Q: The target is a disulfide oxidoreductase, or possibly one domain of it: MENIPKITDDTILADILKHPKASEILAKYKLPCLHCPMSAYEINMLRIGDVAKRYGLDIKGLLEELNKSCR

The starting antibody Fv, numbered sequentially along each chain, is: VH: EVQLVESGGGLIQPGGSLRLSCSASEFTISDHAMTWVRQAPGKGLEWVSIIFTIEITDYADSVKGRFSISRDDSRNTLYLQMNSLRAEDTAVYYCARVKLSEIGDKPLAALDIWGQGTMVTVSS VL: QSALTQPPSASGSPGQSVTISCTGTRSDIGADNLVSWYQQHPGKAPKLIISENSKRPSGVPARFSGSKSGNRASLTVSGLQTEDEADYYCSSRHANKPSIVFGTGTKVTVL

Structure prediction before any mutation:
Amino acid sequence: MENIPKITDDTILADILKHPKASEILAKYKLPCLHCPMSAYEINMLRIGDVAKRYGLDIKGLLEELNKSCR
Amino acid sequence: EVQLVESGGGLIQPGGSLRLSCSASEFTISDHAMTWVRQAPGKGLEWVSIIFTIEITDYADSVKGRFSISRDDSRNTLYLQMNSLRAEDTAVYYCARVKLSEIGDKPLAALDIWGQGTMVTVSS
Amino acid sequence: QSALTQPPSASGSPGQSVTISCTGTRSDIGADNLVSWYQQHPGKAPKLIISENSKRPSGVPARFSGSKSGNRASLTVSGLQTEDEADYYCSSRHANKPSIVFGTGTKVTVL
């Protein structure tokens, strides 16, 4: 009985980044530098859907690939 | 000294609009997440809105769609645009700075600098 | 869920200790989220007195201490003084949202 939570647009960025492949996938979708000082301390508060909207990213494609690779 | 000063409060009729300002001294507001918190007379504290350093915003359900948080980095000033005001919005409005966590991956919810507040009264 | 639960009041005599509870859920305090505490005197802005469950900012007297276990946080004011008479609020973050949640508030009276 394993319920691995689905990654949705409400998923906190820090939780996504716990997965080994997440950084590579986020970079493929052109997410801006997550190691820049301006964003580093906010990763525990930001939702991936809001980040994608802010930067105009393909949220559908991103979520599909994250759920394939990081679950 | 590190300081926040709110302004723009006043008496307004239901349905009206107000813009609150929060001027910061001795720190750069764009380096911090910033919040608005309100307190109705005789009541507790209620979170209203947050703006992150990368300008992502969020709001309490009670104000979503009516209030808009923003900042002007050149003026080092935080704003709260309040539209479609209701009697229930009557409160002292505080701006507050989110304290930066020095270590770790744990969520932070501490507000280390508060302004003295500005009163908004929504009444016929 | 709109608020963390606190007792509405607490009291003690000068020199005694008062402990205020702050009870949350698995979605906030119980989700390994940090707790902060604020002191508010009448007519004044809140002031941060405890952050990160138990840390005192510079200038906060050592008689203020905080702890957290499970879904519950506590603020203890030892050596109670008349200036400690105020309202006290806990706060934490919701686990899946950027929202800040405050406690219902506790009025501390010094007898």
């Amino acid at each position: 009985m394993e319920n691995i939570p689905k990654i949705t647009d409400d998923t906190i960025l820090a939780d996504i980044l716990k997965h080994p492949k997440a950084s590579e996938i986020l970079a493929k979708y052109k997410l801006p530098c997550l190691h820049c000082p301006m964003s580093a301390y906010e990763i525990n508060m930001l939702r991936i859907g809001d980040v994608a909207k802010r930067y105009g990213l393909d949220i559908k494609g991103l979520l599909e690939e994250l759920n394939k690779s990081c679950r | 000294e590190v300081q926040l000063v709110e302004s723009g409060g006043g008496l307004i009729q239901p349905g009206g609009s107000l813009r609150l300002s929060c001027s910061a001294s001795e720190f750069t507001i764009s380096d911090h997440a910033m919040t608005w918190v309100r307190q109705a007379p005789g009541k507790g504290l209620e979170w209203v809105s947050i703006i992150f350093t990368i300008e992502i915003t969020d709001y309490a359900d009670s104000v979503k769609g009516r209030f808009s948080i923003s900042r002007d980095d050149s003026r080092n000033t935080l704003y709260l645009q309040m539209n479609s005001l209701r009697a229930e919005d009557t409160a002292v409005y505080y701006c507050a700075r989110v304290k930066l966590s020095e270590i770790g991956d744990k969520p932070l919810a501490a507000l280390d600098i508060w302004g003295q507040g500005t009163m908004v009264t929504v009444s016929s | 869920q709109s608020a963390l639960t606190q007792p509405p009041s607490a009291s003690g005599s000068p020199g005694q200790s008062v402990t205020i509870s702050c009870t949350g859920t698995r979605s906030d305090i119980g989700a390994d989220n940090l707790v902060s505490w604020y002191q508010q005197h009448p007519g004044k802005a809140p002031k941060l007195i405890i952050s990160e469950n138990s840390k005192r900012p510079s200038g906060v007297p050592a008689r203020f201490s905080g702890s957290k276990s499970g879904n519950r946080a506590s603020l203890t004011v030892s050596g109670l003084q008349t200036e400690d008479e105020a309202d006290y609020y806990c706060s934490s973050r919701h686990a899946n949202k950027p929202s800040i949640v405050f406690g219902t508030g506790t009025k501390v009276t010094v007898l």

A: Every structure and outcome here is a computed prediction, not a measurement.

Q: Heavy Leu100 rests on target Tyr41, while heavy Leu108, also in CDR-H3, has no steady contact. Do L100I and L108G together damage the interface?

A: No, they likely benefit binding, and this mutant becomes the parent. The pose shifts: Ile100 reaches target Tyr41, Glu42 and Met45, and Gly108 grazes Met45. Heavy Ser101, Glu102 and Ala109 gain contacts, while light Arg93 loses its hydrogen bond to target Asn44. The loop may settle better against this helix, though neither replacement can be credited alone.

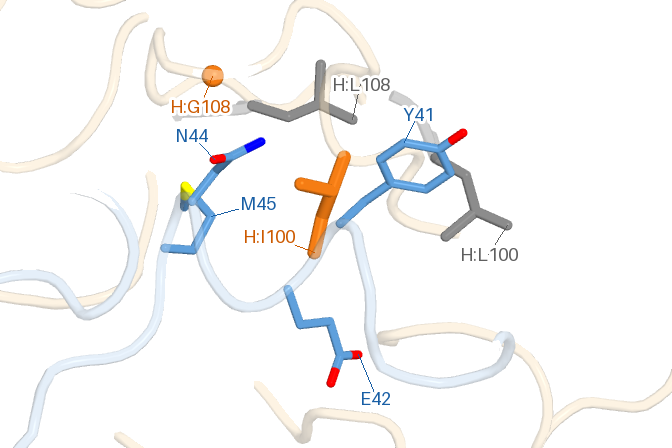
Heavy L100I and L108G near target Tyr41, Glu42, Asn44 and Met45, with old side chains gray, new ones orange and target residues blue. Each close-up shows one of several predicted models, with close polar atoms joined by dashes; the text counts only contacts that most of the models share.

Q: Heavy Phe52, in CDR-H2, lies against target Glu42, Met45 and Leu46, and heavy Glu102 against Tyr41. Is F52N with E102M a gain in affinity?

A: No, predicted affinity falls sharply, and the parent stays. The mutant has no reliable placement on the target. Small, polar asparagine may fail to cover the greasy methionine and leucine, but E102M could contribute too.

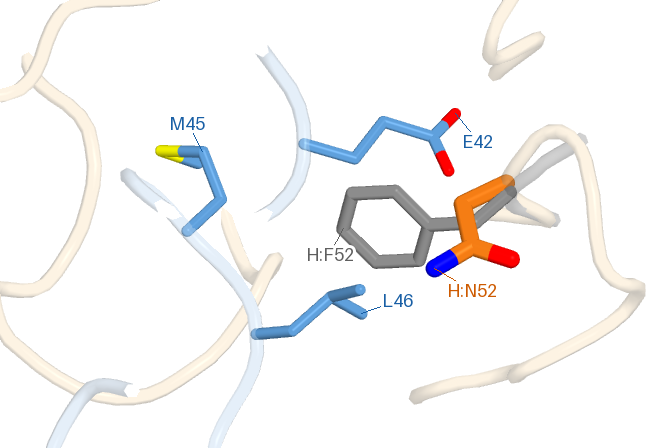
Heavy F52N laid onto the parent's pose, near target Glu42, Met45 and Leu46.

Q: Heavy Ile54 makes a backbone hydrogen bond to target Arg54. Give a verdict on I54F plus heavy E102D, at the Tyr41 contact: tighter, looser or the same?

A: Looser, by prediction, so neither is kept. In a shifted pose, Phe54 meets target Leu13, Pro32, Met38 and Leu46 and hydrogen-bonds to Tyr55 through the backbone, while the shorter Asp102 touches nothing steadily. Fitting the ring may cost the rest of the interface more than it adds.

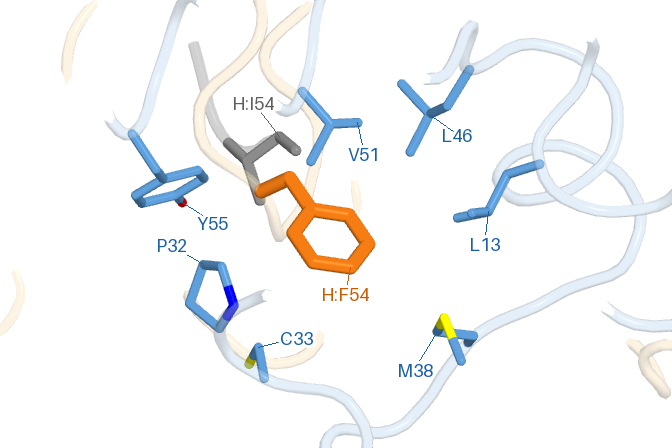
Heavy I54F among target Leu13, Pro32, Met38, Leu46 and Tyr55.

Q: Does heavy E102P alone, replacing the glutamate that leans on target Tyr41, harm the interface?

A: No, binding likely holds, and the parent is unchanged. Pro102 keeps the Tyr41 contact and adds a backbone hydrogen bond to target Asn44. Heavy Ser101 also bonds to Asn44, and heavy Ile103 reaches target Ala40 and Ile43. These additions bring no clear gain, but the negative charge appears dispensable.

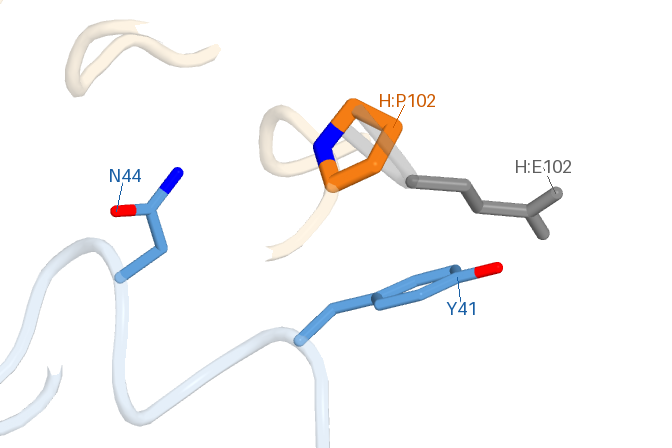
Heavy E102P beside target Tyr41 and Asn44.

Q: Heavy Ile54 has its backbone bond to target Arg54, and heavy Gly108 brushes Met45. Do I54D and G108P raise affinity?

A: No, they are predicted to reduce it greatly and are dropped. No convincing complex forms in the model. Aspartate would bring a charge into largely nonpolar surroundings, and proline could forbid a loop shape that glycine allows. Either might be responsible.

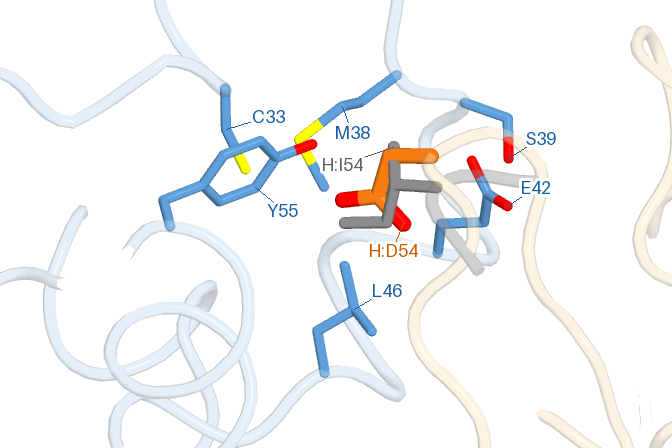
Heavy I54D near target Met38, Glu42, Leu46 and Tyr55.

Q: Heavy Phe52 covers target Glu42, Met45 and Leu46, while heavy Glu55 only skims Arg54. Are F52M and E55Q tighter, looser or the same?

A: Much looser in the prediction, with no dependable pose, so the parent stands. Methionine is hydrophobic but lacks a flat, rigid ring, which may matter here. The effect of Gln55 cannot be separated out.

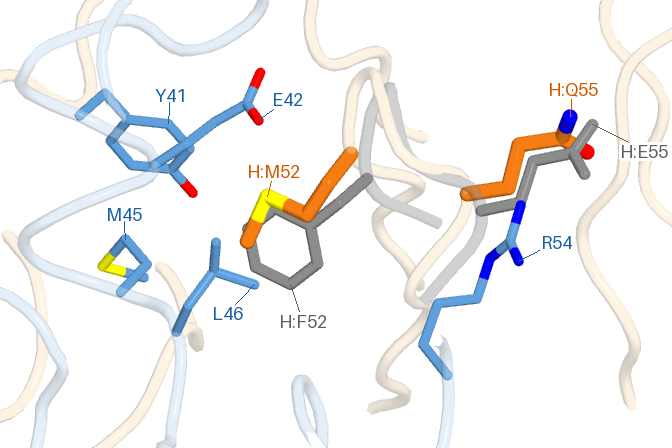
Heavy F52M and E55Q near target Glu42, Met45, Leu46 and Arg54.

Q: Light Pro98, in CDR-L3, sits against target Arg47. Would P98Y damage the interface?

A: No, it likely helps binding, and this is the new parent. Tyr98 lies against target Leu46, Arg47 and Asp50, hydrogen-bonding to Asp50 and the Arg47 backbone. Heavy Ile54 gains contact with Leu46 and Tyr55, although heavy Asp58 loses a salt bridge to Arg47. Tyrosine probably suits this mixed surface by offering both a ring and a hydroxyl.

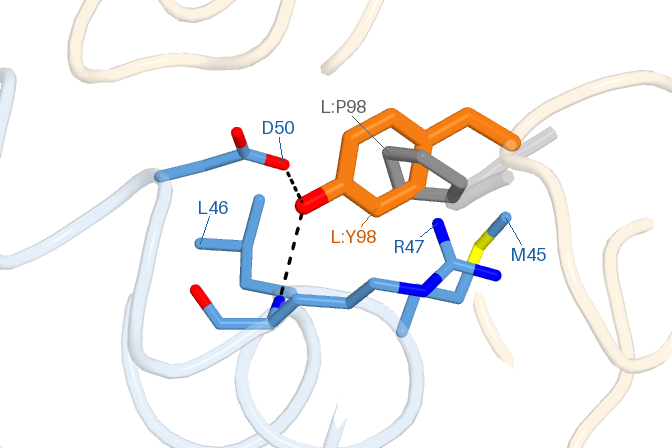
Light P98Y near target Met45, Leu46, Arg47 and Asp50.

Q: Heavy Asp31, in CDR-H1, has no lasting contact with the target. Is D31E a gain-of-affinity replacement?

A: No, predicted affinity is about unchanged, and Asp31 stays. Glutamate finds no steady partner either, so the extra length seems to offer nothing.

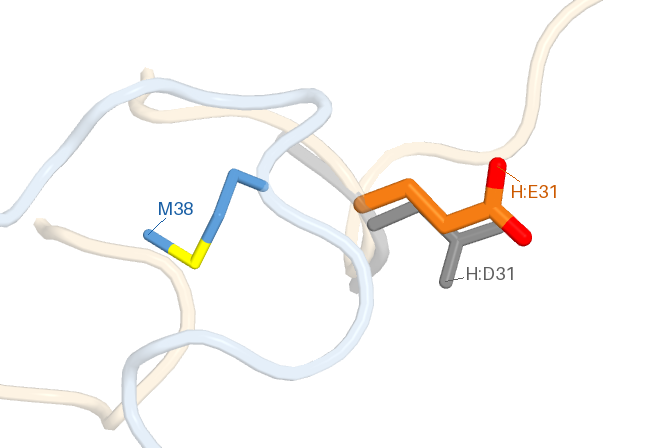
Heavy D31E near target Met38.

Q: Heavy Ile54 now touches target Leu46 and Tyr55 and bonds to Arg54, while heavy Ala109 touches Met45. What is the verdict on I54L with A109V?

A: Tighter, as modelled, and both enter the parent. Leu54 nestles against target Pro32, Ser39 and Leu46, with backbone hydrogen bonds to Glu42 and Tyr55, and Val109 stays on Met45. Heavy Asp31 gains contact with target Met38, and heavy Glu55 with Arg54. Heavy Ser101 loses its backbone bond to Asn44, and light Tyr98 its packing against Arg47. A closer hydrophobic fit is plausible, from either replacement or both.

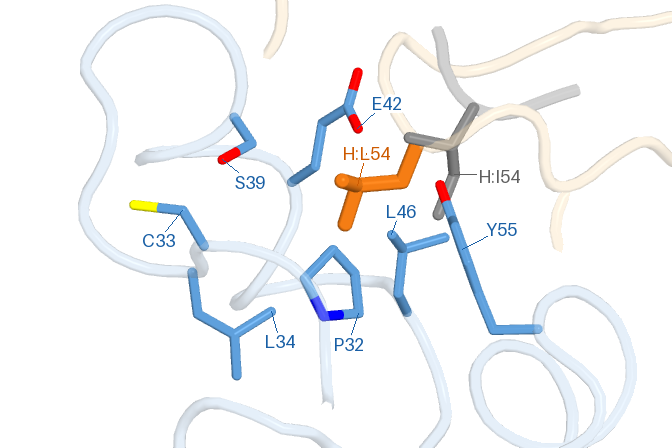
Heavy I54L among target Pro32, Ser39, Glu42, Leu46 and Tyr55.

Q: Heavy Glu55 now lies along target Arg54 and forms a salt bridge with it. Does E55A hurt the interface?

A: No, binding is expected to hold, and the parent remains. Ala55 hardly reaches Arg54. The bridge may be worth little because water competes for both charges.

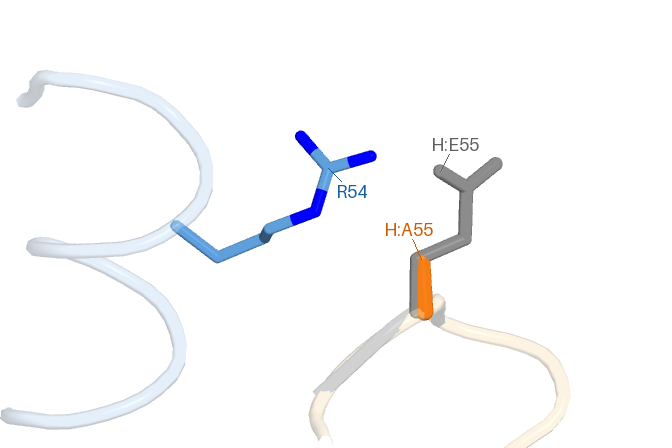
Heavy E55A beside target Arg54.

Q: Does affinity improve if heavy E55A, at that salt bridge, is paired with heavy E102K, at the contact with target Tyr41?

A: No, computed affinity is about the same, and neither is adopted. Ala55 again just grazes Arg54, while Lys102 trades Tyr41 for contact and a hydrogen bond with target Asn44. Neither acidic side chain looks essential.

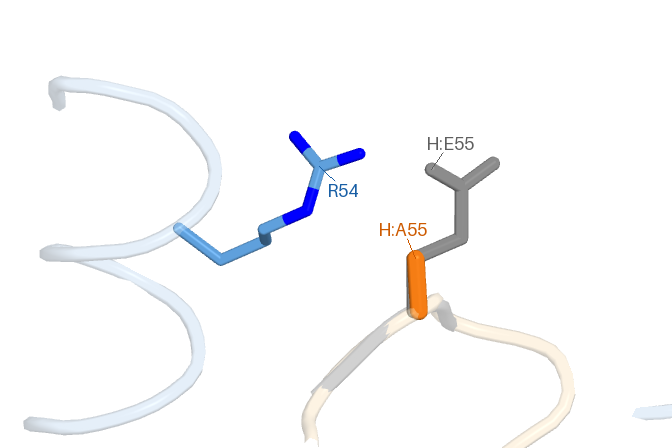
Heavy E55A, from the double mutant, beside target Arg54.

Q: Light Tyr98 touches target Leu46 and hydrogen-bonds to Asp50 and the Arg47 backbone. Is Y98P tighter, looser or the same?

A: Far looser, by prediction, so tyrosine stays. Pro98 makes only a glancing contact with target Met45, and heavy Glu55 no longer rests on Arg54. This single reversal supports the idea that the tyrosine anchors the light chain.

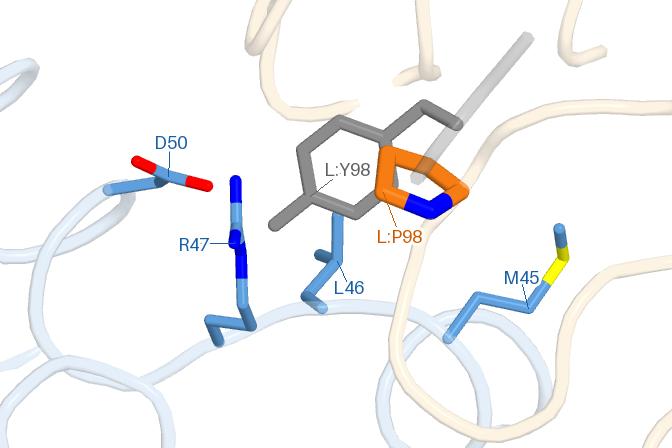
Light Y98P near target Met45, Leu46, Arg47 and Asp50.

Q: Heavy Phe52 sits on target Glu42, Met45 and Leu46, and light Lys97 brushes Arg47. Do heavy F52Y and light K97Y damage the interface?

A: Yes, binding likely suffers, and both are set aside. Each tyrosine touches the same residues as its predecessor, so the contacts do not explain the decline.

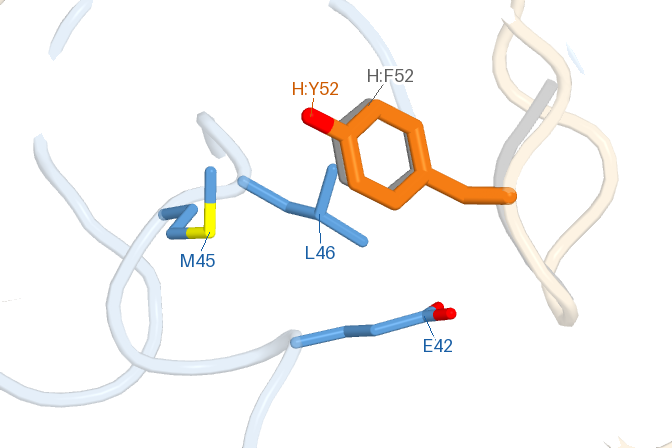
Heavy F52Y against target Glu42, Met45 and Leu46.

Q: Next to heavy Phe52 on that patch, heavy Thr53 holds target Glu42 through backbone and side-chain hydrogen bonds. Are F52R and T53W a gain in affinity?

A: No, a large loss is predicted, with no trustworthy pose, and the parent is retained. Arginine would put a charge against Met45 and Leu46, while tryptophan removes the threonine hydroxyl and may crowd the site. Their shares are unknown.

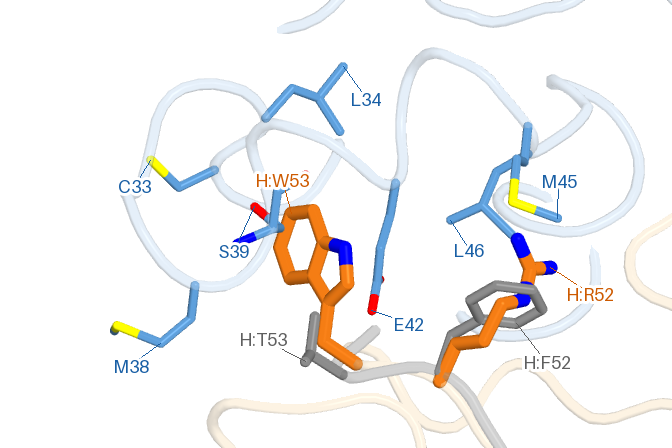
Heavy F52R and T53W laid onto the parent's pose, near target Met38, Glu42, Met45 and Leu46.

Q: What is the verdict on heavy E102K by itself, replacing the glutamate against target Tyr41?

A: About the same predicted binding, so Glu102 stays. Lys102 touches and hydrogen-bonds to target Asn44, and heavy Pro107 picks up Met45. One peripheral contact seems to substitute for another, whatever the charge.

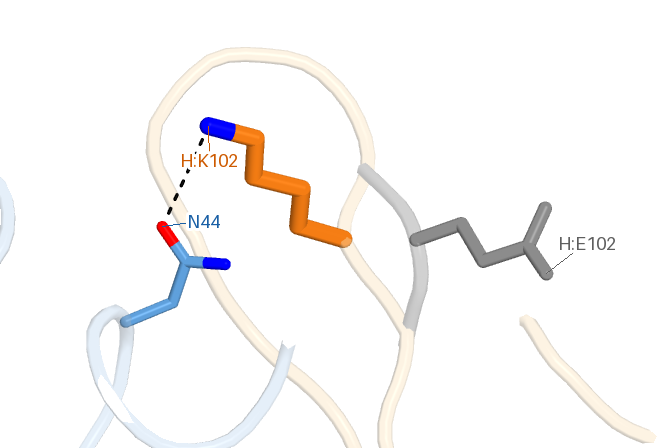
Heavy E102K beside target Asn44, with the parent laid onto the mutant's pose.

Q: Heavy Glu55 pairs with target Arg54, and light Tyr98 engages Leu46, Arg47 and Asp50. Do heavy E55Y and light Y98W harm the interface?

A: Yes, binding likely suffers badly, and neither is kept. Tyr55 scarcely meets Arg54, Trp98 has no stable contact, and heavy Leu54 loses its hold on target Glu42 and Leu46. Since position 55 tolerates alanine, the bulkier, hydroxyl-free tryptophan is the likelier cause, though a ring at 55 might also interfere.

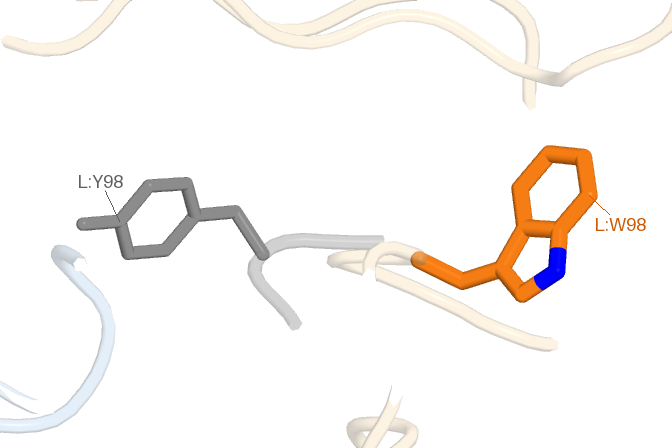
Light Y98W, with the parent laid onto the mutant's pose.

Q: Heavy Thr53 is hydrogen-bonded to target Glu42, and heavy Val109 touches Met45. Do T53N and V109F increase affinity?

A: No, they lower predicted affinity, and the parent stands. Asn53 touches target Met38 and keeps only the backbone bond to Glu42. Phe109 contacts Met45, but heavy Phe52 no longer does. The missing hydrogen bond, competition between the rings, or both could be responsible.

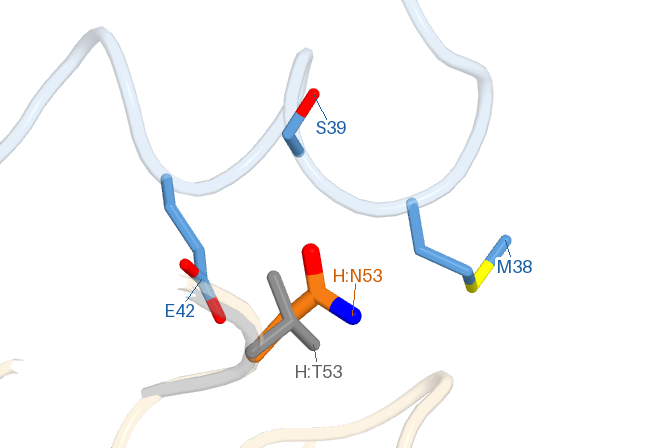
Heavy T53N near target Met38, Ser39 and Glu42.

Q: Which design comes out best overall?

A: The one carrying heavy I54L, L100I, L108G and A109V with light P98Y. It is predicted to bind far better than the start, although its modelled interface is only moderately certain.

Its sequence is: VH: EVQLVESGGGLIQPGGSLRLSCSASEFTISDHAMTWVRQAPGKGLEWVSIIFTLEITDYADSVKGRFSISRDDSRNTLYLQMNSLRAEDTAVYYCARVKISEIGDKPGVALDIWGQGTMVTVSS VL: QSALTQPPSASGSPGQSVTISCTGTRSDIGADNLVSWYQQHPGKAPKLIISENSKRPSGVPARFSGSKSGNRASLTVSGLQTEDEADYYCSSRHANKYSIVFGTGTKVTVL

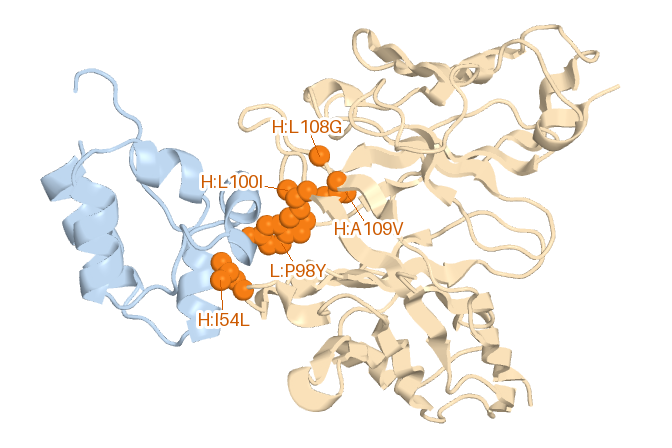
The whole final complex, with the target pale blue, the binder pale orange and side chains that differ from the start as orange spheres.

Q: What does this target want from a binder?

A: The predictions favor hydrophobic cover over target Met45 and Leu46, flanked by hydrogen bonds to Glu42 and Asp50. In the heavy chain, that means phenylalanine at 52, threonine at 53 to hold Glu42, and leucine at 54 against Pro32 and Leu46. Heavy Ile56, never varied, covers target Leu46, Asp50, Val51 and Arg54. Modest aliphatic side chains at heavy 100 and 109, with glycine at 108, appear to suit the helix bearing Tyr41 and Met45. The best-isolated preference is tyrosine at light 98, which bonds to target Asp50 and the Arg47 backbone.

Heavy 31, 55 and 102 are more forgiving: glutamate at 31, alanine at 55, and proline or lysine at 102 leave predicted binding about level. The predictions argue against giving up light Tyr98. More tentatively, since these replacements all come in pairs, they disfavor replacing heavy Phe52 or Thr53, putting a charge or a ring at heavy 54, and placing proline at heavy 108 or a bulky ring at heavy 109.